# Fitting a nanobody to a helical lipoprotein surface

A tyrosine sits among leucines and isoleucines on the helical surface of our target, a cell-wall binding lipoprotein from Bacillaceae. Amide and acidic side chains share the site, and our binder, a 113-residue nanobody, meets it with the loops CDR1, CDR2 and CDR3.

Target sequence: MILLVGCSQNTAEDVFNHLEKAVELEQPFEEQQAVLVEAEEKEHQIYEEAIALGLDEFEQIIVLSDEALSSIDQREEAVSLEKESIESSYEEFKQVELLQEEFDDEELLSLFKGFSNEMESRYESYQQLFENYTHSIQLDRELFQLLKEEDLELIDLQTKIDEVNDSYQKVNELKEQFNDFTTQYNQSKQAFYEAANLDVTYVDSND

Starting nanobody: EVQLVESGGGVVQPGGSLRLSCVASRIIYGPLLMAWYRQTPGNQRDWLATIDLRNKKEYADSVKGRFTVSRDNAKNTVYLQMNSLRPEDTALYYCRDELRGYWGQGTLVTVSS

Modelled complex:
């Protein structure tokens, strides 16, 4: 009797501690989201300025294009920080998976498996998002390098912007998928906390 | 996948005005060279106006001075302002991505009493 209660409750508390540490490890990922959005908006505005200029202003087109390329380099650094944050968080989450065999309560084990599967799907979807976003960054570089060509043909520019547009359509689809798995994971995690009698306000509510 | 959608067609009296819109949806960067055409039944599509990435505009003689093409790159939208409309302007109006050859669905303009 006493042994059964102690084993599952201690394991659930260990899971909680790991999952809360994993949340903390994703703070850099969250901080980079605004950086990426602002840089994308800046680079779009630079593009619009550059294409409005005539060839008698080609030196300004080069200045603008180089400003965008610098922003793209900084955005790529932000993506690297984002990935490092997600990888660190996932490494902490994997410590939780080692605890699966310690559960002797079937309800808690079922809830544990549920949120674990959703985190695995979330992580896989992030890998696809990272790969496709990195590809979009490469296309963005090519776009602004192309604007610096004095003999640029409109068809070549149109082809490049079509490639960029298509790549971001895919990125947006993957962002939606990642966000959906995050929501599912958070909900399933919360259900596990409730079933384990872990205080959902365990983190100080005075934030 | 870029899609072109025209709107703003309708019924107007001779001498009236309409503003047509062509939106390129689901894209970050809009098409670089856009044109307006119109078509009456049984005839080929007639070119009306072209606008490029630098707002350089060209017009068919039949509409010069009455029609104005413009663009709003922030909305990925090209406009055709049609003034002093005549019954012979009655047609299905299309926008076209000139470099890729894509057409919109068309919007009907009817000029009648």

That target tyrosine is Tyr47. Numbering runs sequentially along each chain, without an antibody scheme. All structures and binding effects here are computed and would need experiments to confirm them. Each mutant changes the nanobody, building on the best design so far and being compared with it.

## CDR1 and its neighboring loops

Problem: Binder Arg26 has no steady target contact. Is Arg26→Gln predicted to reduce binding?

Solution: No, predicted binding holds. The glutamine only grazes target Gln169, and the design keeps its arginine.

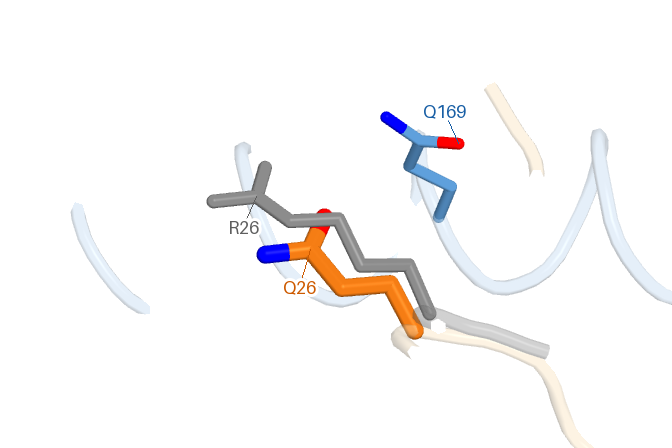
Arg26→Gln beside target Gln169, with the old side chain gray, the new one orange and the target blue. Each close-up shows one of several predicted models, with close polar atoms joined by dashes; the text follows the consensus of the predictions, so the two can differ.

Problem: Binder Tyr29 nestles against target His44, Tyr47, Leu143, Ile161 and Val164, with a backbone hydrogen bond to Asn165. Binder Gly30 brushes target Ile161, while binder Leu33 has no steady contact. Can I order Tyr29→Asn/Gly30→Ile/Leu33→Arg without expecting to lose binding?

Solution: No, binding is predicted to drop, and no reliable bound arrangement emerges. Losing the large ring is a plausible cause, but the changes cannot be separated.

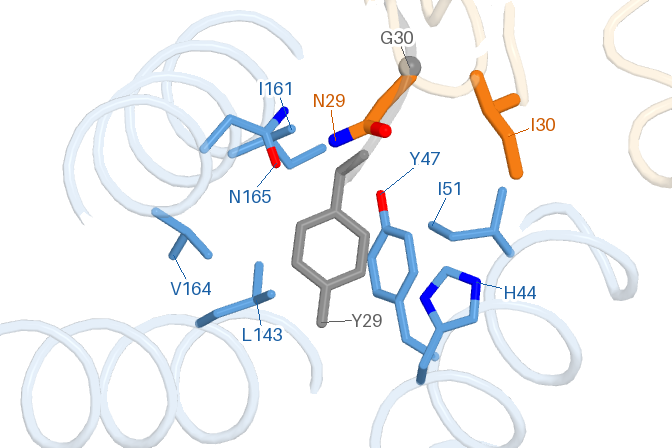
Tyr29→Asn/Gly30→Ile near target His44, Tyr47 and Ile161.

Problem: Beyond Tyr29 and its pocket, binder Leu53 rests on target Ile51 and Leu154, and binder Arg100 lies against target Gln158 and forms a salt bridge with Asp162. Should Tyr29→Phe/Leu53→Ile/Arg100→Val improve or worsen predicted binding?

Solution: It worsens predicted binding, leaving the nanobody's placement uncertain. Even the conservative changes remove a hydroxyl or move a branch point, so any of the three could contribute.

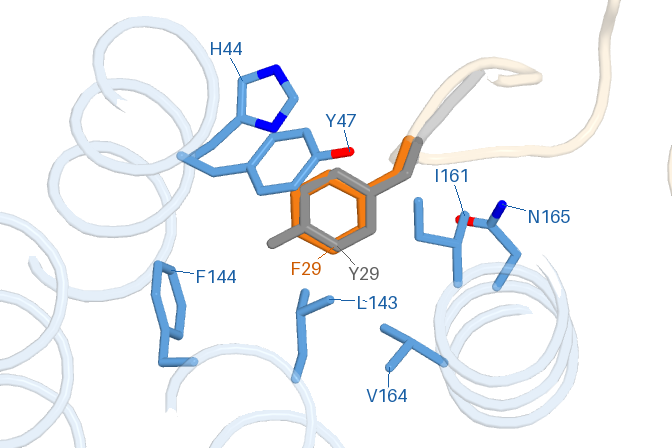
Tyr29→Phe among target His44, Tyr47, Leu143 and Phe144.

Problem: Binder Leu32 touches target Leu157, Gln158 and Ile161, with a backbone hydrogen bond to Gln158. Does Leu32→Glu raise, lower or preserve computed binding?

Solution: It lowers computed binding, with no dependable complex to inspect. A carboxylate probably pays too much to shed its water beside these hydrophobic residues. The starting design stands.

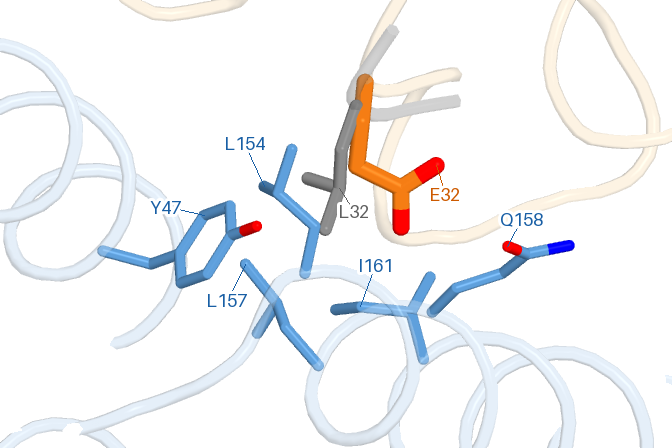
Leu32→Glu beside target Leu157, Gln158 and Ile161.

## The Ile51 patch and Asp162 on the target

Problem: Binder Gly30 skims target Ile161, and binder Leu53 covers target Ile51 and Leu154. Could Gly30→Phe/Leu53→Tyr give a tighter modelled hold?

Solution: Yes, the modelled hold is far tighter, and both changes carry forward. Tyr53 lies on the same hydrophobic pair, while Phe30 finds no steady partner. The broad tyrosine ring may cover the patch better, though Phe30 could also help by shaping CDR1.

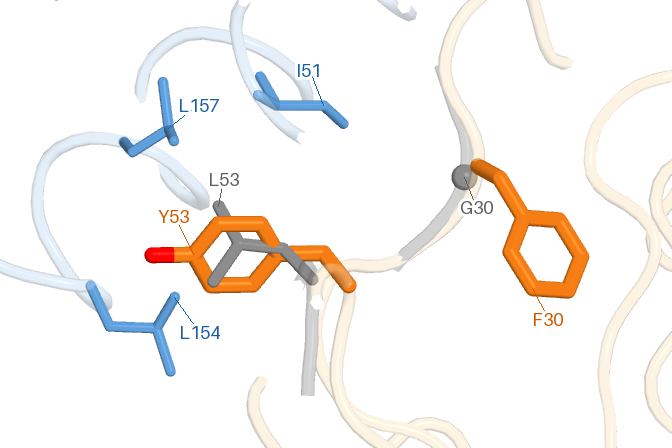
Gly30→Phe/Leu53→Tyr with target Ile51, Leu154 and Leu157.

Problem: In CDR3, Arg100 still forms its salt bridge with target Asp162. Does Arg100→Ser weaken or strengthen the predicted association?

Solution: It strengthens the predicted association, so serine stays. Ser100 hydrogen-bonds to Asp162, while binder Arg26 and Leu99 gain contact with target Gln169 and Ile155, respectively. A short side chain may let the loops settle better, even though binder Asp97 now sits near the like charge of Asp162.

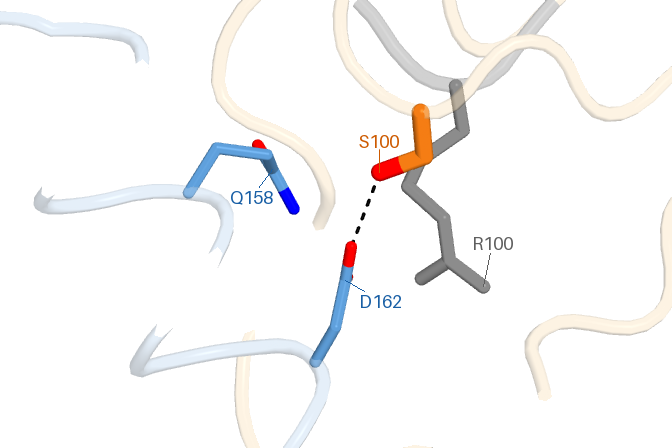
Arg100→Ser beside target Gln158 and Asp162.

## CDR1 along the target's Asn165 helix

Problem: Binder Ile28 leans on target Tyr168 and makes backbone hydrogen bonds to His44 and Asn165. Next door, binder Tyr29 fills its pocket by target Tyr47. Is Ile28→His/Tyr29→Ala expected to reduce binding?

Solution: Yes, predicted binding falls sharply, and no convincing complex forms. Alanine would leave the pocket largely empty, although the histidine may share the blame.

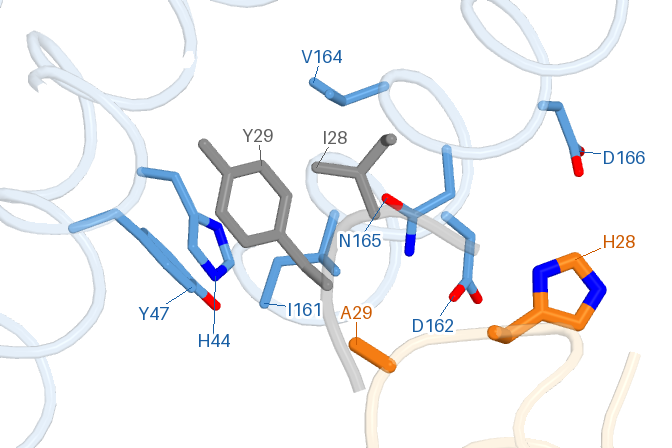
Ile28→His/Tyr29→Ala near target His44, Tyr47 and Asn165.

Problem: Binder Tyr29 reaches target His44 as well as the pocket's hydrophobic lining. Can I order Tyr29→Met without expecting weaker binding?

Solution: No, binding is expected to drop. Methionine keeps the backbone bond and touches target Tyr47, Leu143, Ile161 and Val164, but misses His44. A flexible hydrophobic chain seems an incomplete substitute for tyrosine.

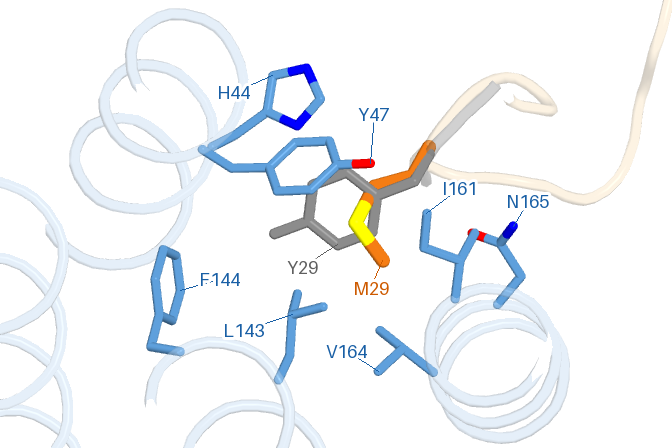
Tyr29→Met among target His44, Tyr47, Leu143 and Val164.

Problem: Binder Ile27 touches target Asn165, binder Leu32 reaches target Leu154, Leu157, Gln158 and Ile161, and binder Ser100 bonds to target Asp162. Does Ile27→Thr/Leu32→Val/Ser100→Gln improve or worsen computed binding?

Solution: It greatly worsens computed binding. Thr27 adds a hydrogen bond to Asn165 and Gln100 keeps one to Asp162, but the shorter Val32 loses Ile161, and binder Arg26 leaves target Gln169. Poorer packing may outweigh the polar gain, though no change is isolated.

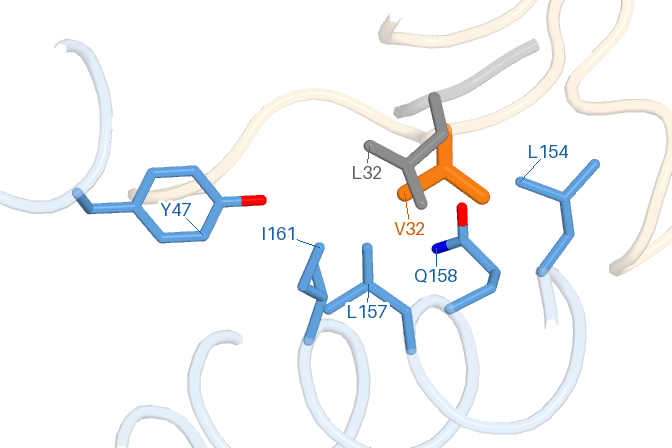
Leu32→Val beside target Leu154, Leu157, Gln158 and Ile161.

Problem: The side chain of binder Ile28 rests on target Tyr168. Does Ile28→Tyr raise, lower or preserve predicted binding?

Solution: It raises predicted binding and is kept. Tyr28 retains the backbone bonds and spreads across target Val164, Asn165 and Tyr168. That wider coverage probably outweighs binder Tyr29 losing touch with target Ile161.

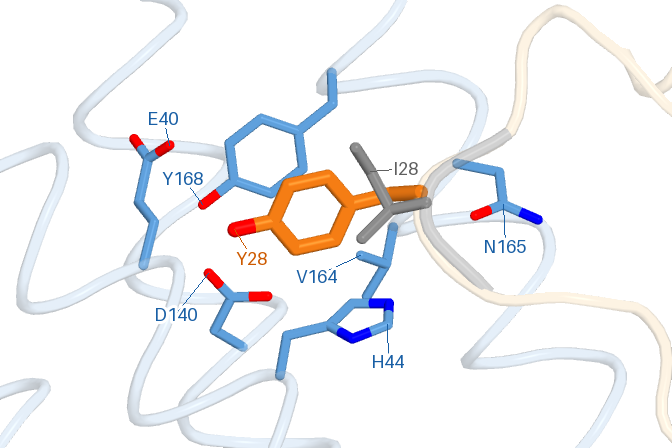
Ile28→Tyr near target His44, Val164, Asn165 and Tyr168.

## Around target Gln158 and Asp162

Problem: Binder Leu32 sits against target Leu157, Gln158 and Ile161, and binder Ser100 bonds to target Asp162. Could Leu32→Glu/Ser100→His tighten the modelled hold?

Solution: No, the modelled hold is far looser, with no trustworthy docking position. Glu32 is already unfavorable alone in the starting design, making it a likely cause. The histidine's share is unknown.

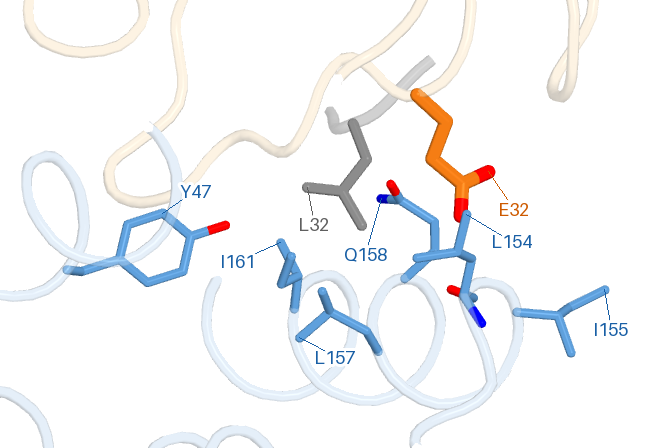
Leu32→Glu among target Leu154, Leu157, Gln158 and Ile161.

Problem: Binder Phe30 has no steady contact, binder Arg54 skims target Ile51 through Gly54, and binder Asp97 lies near target Asp162. Does Phe30→Gly/Arg54→Gln/Asp97→Glu weaken or strengthen the predicted association?

Solution: It strengthens the predicted association, and all three carry forward. Gln54 hydrogen-bonds to the backbone of target Ile51, Ala52 and Leu53. Glu97 reaches target Gln158 but remains near Asp162. Gly30 brushes target Ile161, which binder Tyr29 also regains. The new hydrogen bonds are an attractive explanation, though the credit cannot be divided.

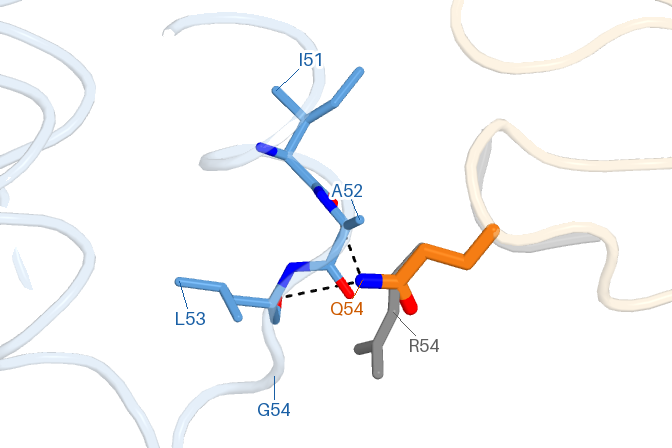
Arg54→Gln beside target Ile51, Ala52, Leu53 and Gly54.

Problem: Binder Pro31 and Tyr102 make only glancing contact with target Gln158 and Asp162, respectively. Is Pro31→Met/Tyr102→Arg predicted to reduce binding?

Solution: Yes, predicted binding drops steeply. Arg102 gains a salt bridge to Asp162, but Met31 finds no steady partner. Binder Gln54 loses its bonds to target Ile51 and Leu53, and binder Glu1 its backbone bond to target Asp166. Removing a rigid proline may unsettle CDR1, or the arginine may shift the binder.

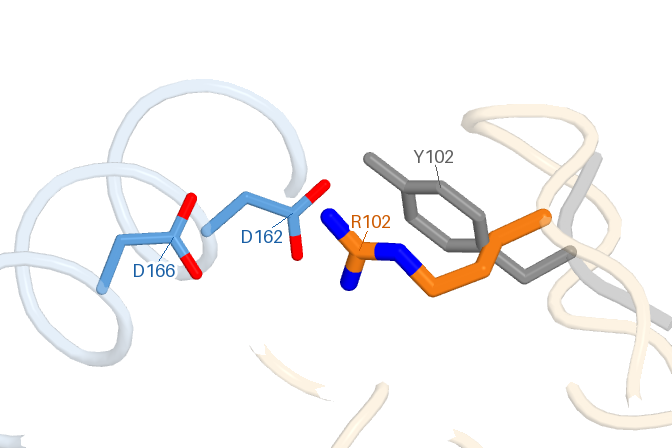
Tyr102→Arg near target Asp162 and Asp166.

## CDR1 and the surface around target Tyr47

Problem: Binder Tyr29 spans target His44, Tyr47, Leu143, Ile161 and Val164. Can I order Tyr29→Ser and expect to keep binding?

Solution: No, a large loss is predicted. Serine keeps the backbone bond to target Asn165 but, of the pocket residues, touches only Tyr47. A hydroxyl without the ring apparently leaves too much space unfilled.

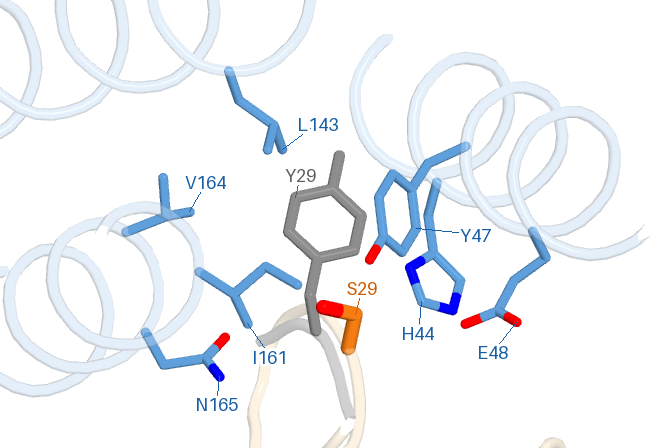
Tyr29→Ser among target His44, Tyr47, Leu143 and Ile161.

Problem: Binder Ile27 now only grazes target Asn165. Does Ile27→Tyr improve or worsen computed binding?

Solution: It worsens computed binding. Tyrosine makes the same faint contact, so nothing local explains the result. Binder Tyr29 loses target Ile161 and binder Gln54 loses its bond to target Ile51, suggesting an indirect shift.

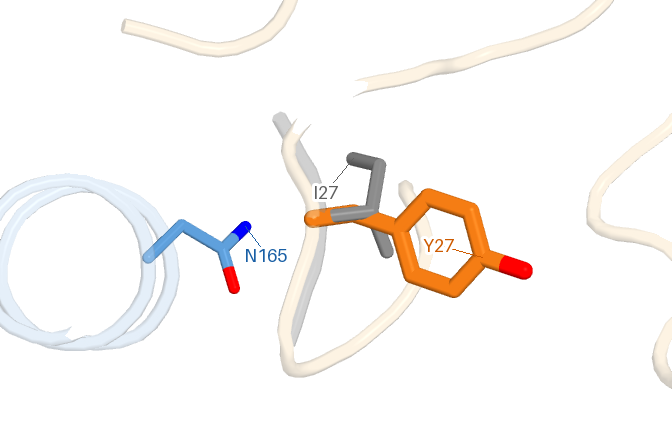
Ile27→Tyr beside target Asn165.

Problem: Binder Tyr29 occupies the largely hydrophobic pocket between target Tyr47 and Val164. Does Tyr29→Asp raise, lower or preserve predicted binding?

Solution: It lowers predicted binding severely. Aspartate hydrogen-bonds to target His44 and still touches Tyr47, but abandons Leu143, Ile161 and Val164 and sits near negatively charged Glu48. Lost packing and repulsion probably act together.

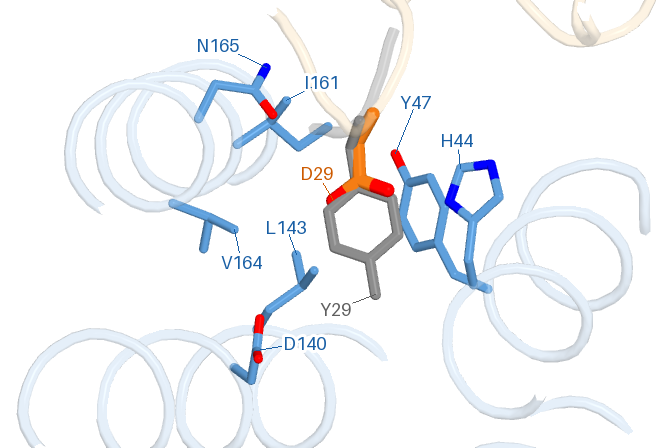
Tyr29→Asp near target His44, Tyr47, Asp140 and Leu143.

Problem: Binder Gly30 lightly touches target Ile161. Could Gly30→Val give a tighter modelled hold?

Solution: No, the modelled hold is looser. Val30 gains a backbone hydrogen bond to target Tyr47, but contacts shuffle across the loops, with binder Tyr29 and Leu99 losing target Ile161 and Ile155, respectively. Since phenylalanine appears here in an improved mutant, branching next to the backbone may matter more than size.

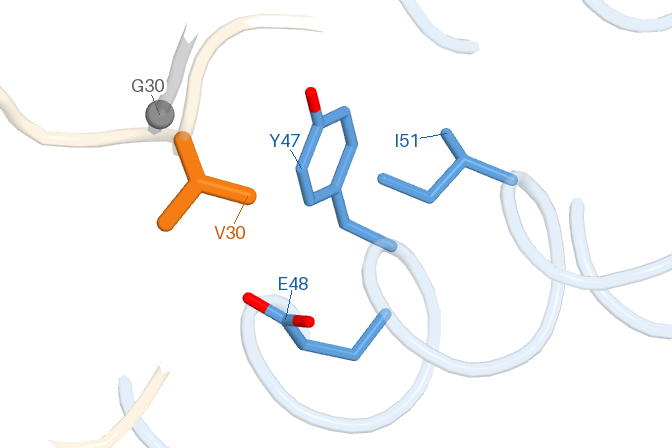
Gly30→Val beside target Tyr47, Glu48 and Ile51.

Problem: Binder Leu32 lies on target Leu157, Gln158 and Ile161, while binder Tyr102 skims target Asp162. Does Leu32→Asn/Tyr102→Glu weaken or strengthen the predicted association?

Solution: It greatly weakens the predicted association. Asn32 hydrogen-bonds to target Tyr47 and Gln158 but gives up Leu157 and Ile161. Glu102 has no steady contact, and binder Ser100 loses its bond to Asp162. Lost hydrophobic contact and extra negative charge could both contribute.

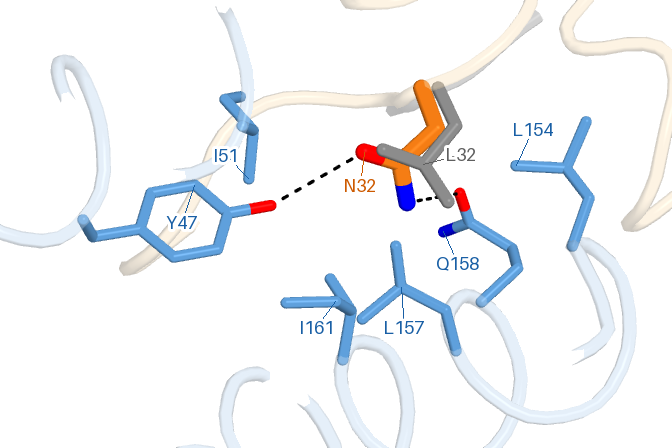
Leu32→Asn among target Tyr47, Leu157, Gln158 and Ile161.

## The whole interface

The best design overall carries Ile28→Tyr/Leu53→Tyr/Arg54→Gln/Asp97→Glu/Arg100→Ser, with position 30 back at glycine. It is predicted to bind far better than the start, through a confidently modelled interface.

Final nanobody: EVQLVESGGGVVQPGGSLRLSCVASRIYYGPLLMAWYRQTPGNQRDWLATIDYQNKKEYADSVKGRFTVSRDNAKNTVYLQMNSLRPEDTALYYCREELSGYWGQGTLVTVSS

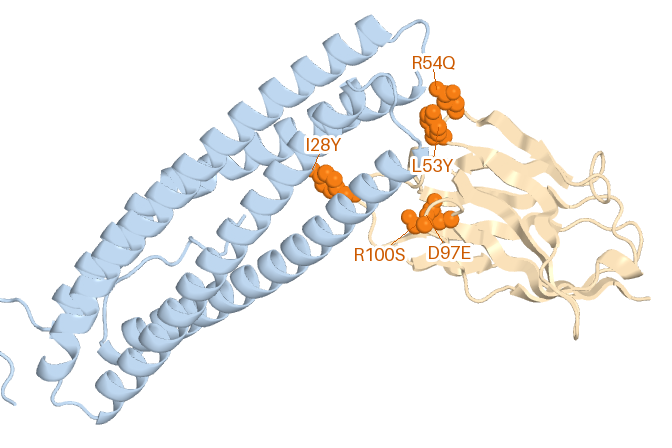
The final complex, with the target pale blue, the binder pale orange and the side chains that differ from the start as orange spheres.

The predictions favor a binder anchored through CDR1. Tyr29 fills the pocket beside target Tyr47, Leu32 covers target Leu157 and Ile161, and Tyr28 extends the contact over target Val164 and Tyr168. Position 100 prefers a small serine to arginine opposite target Asp162. In CDR2, the favored design has aromatic Tyr53 on the hydrophobic patch and the neutral amide of Gln54 along the target backbone, although each is tested only alongside other changes.

The predictions argue against small, acidic or flexible replacements for binder Tyr29 and against charge at position 32, where shorter or polar residues also look doubtful. They favor leaving binder Ile27 and Gly30 alone, and tentatively Pro31. On this target, a new hydrogen bond or salt bridge is not expected to pay if it costs hydrophobic packing or disturbs the neighboring loops.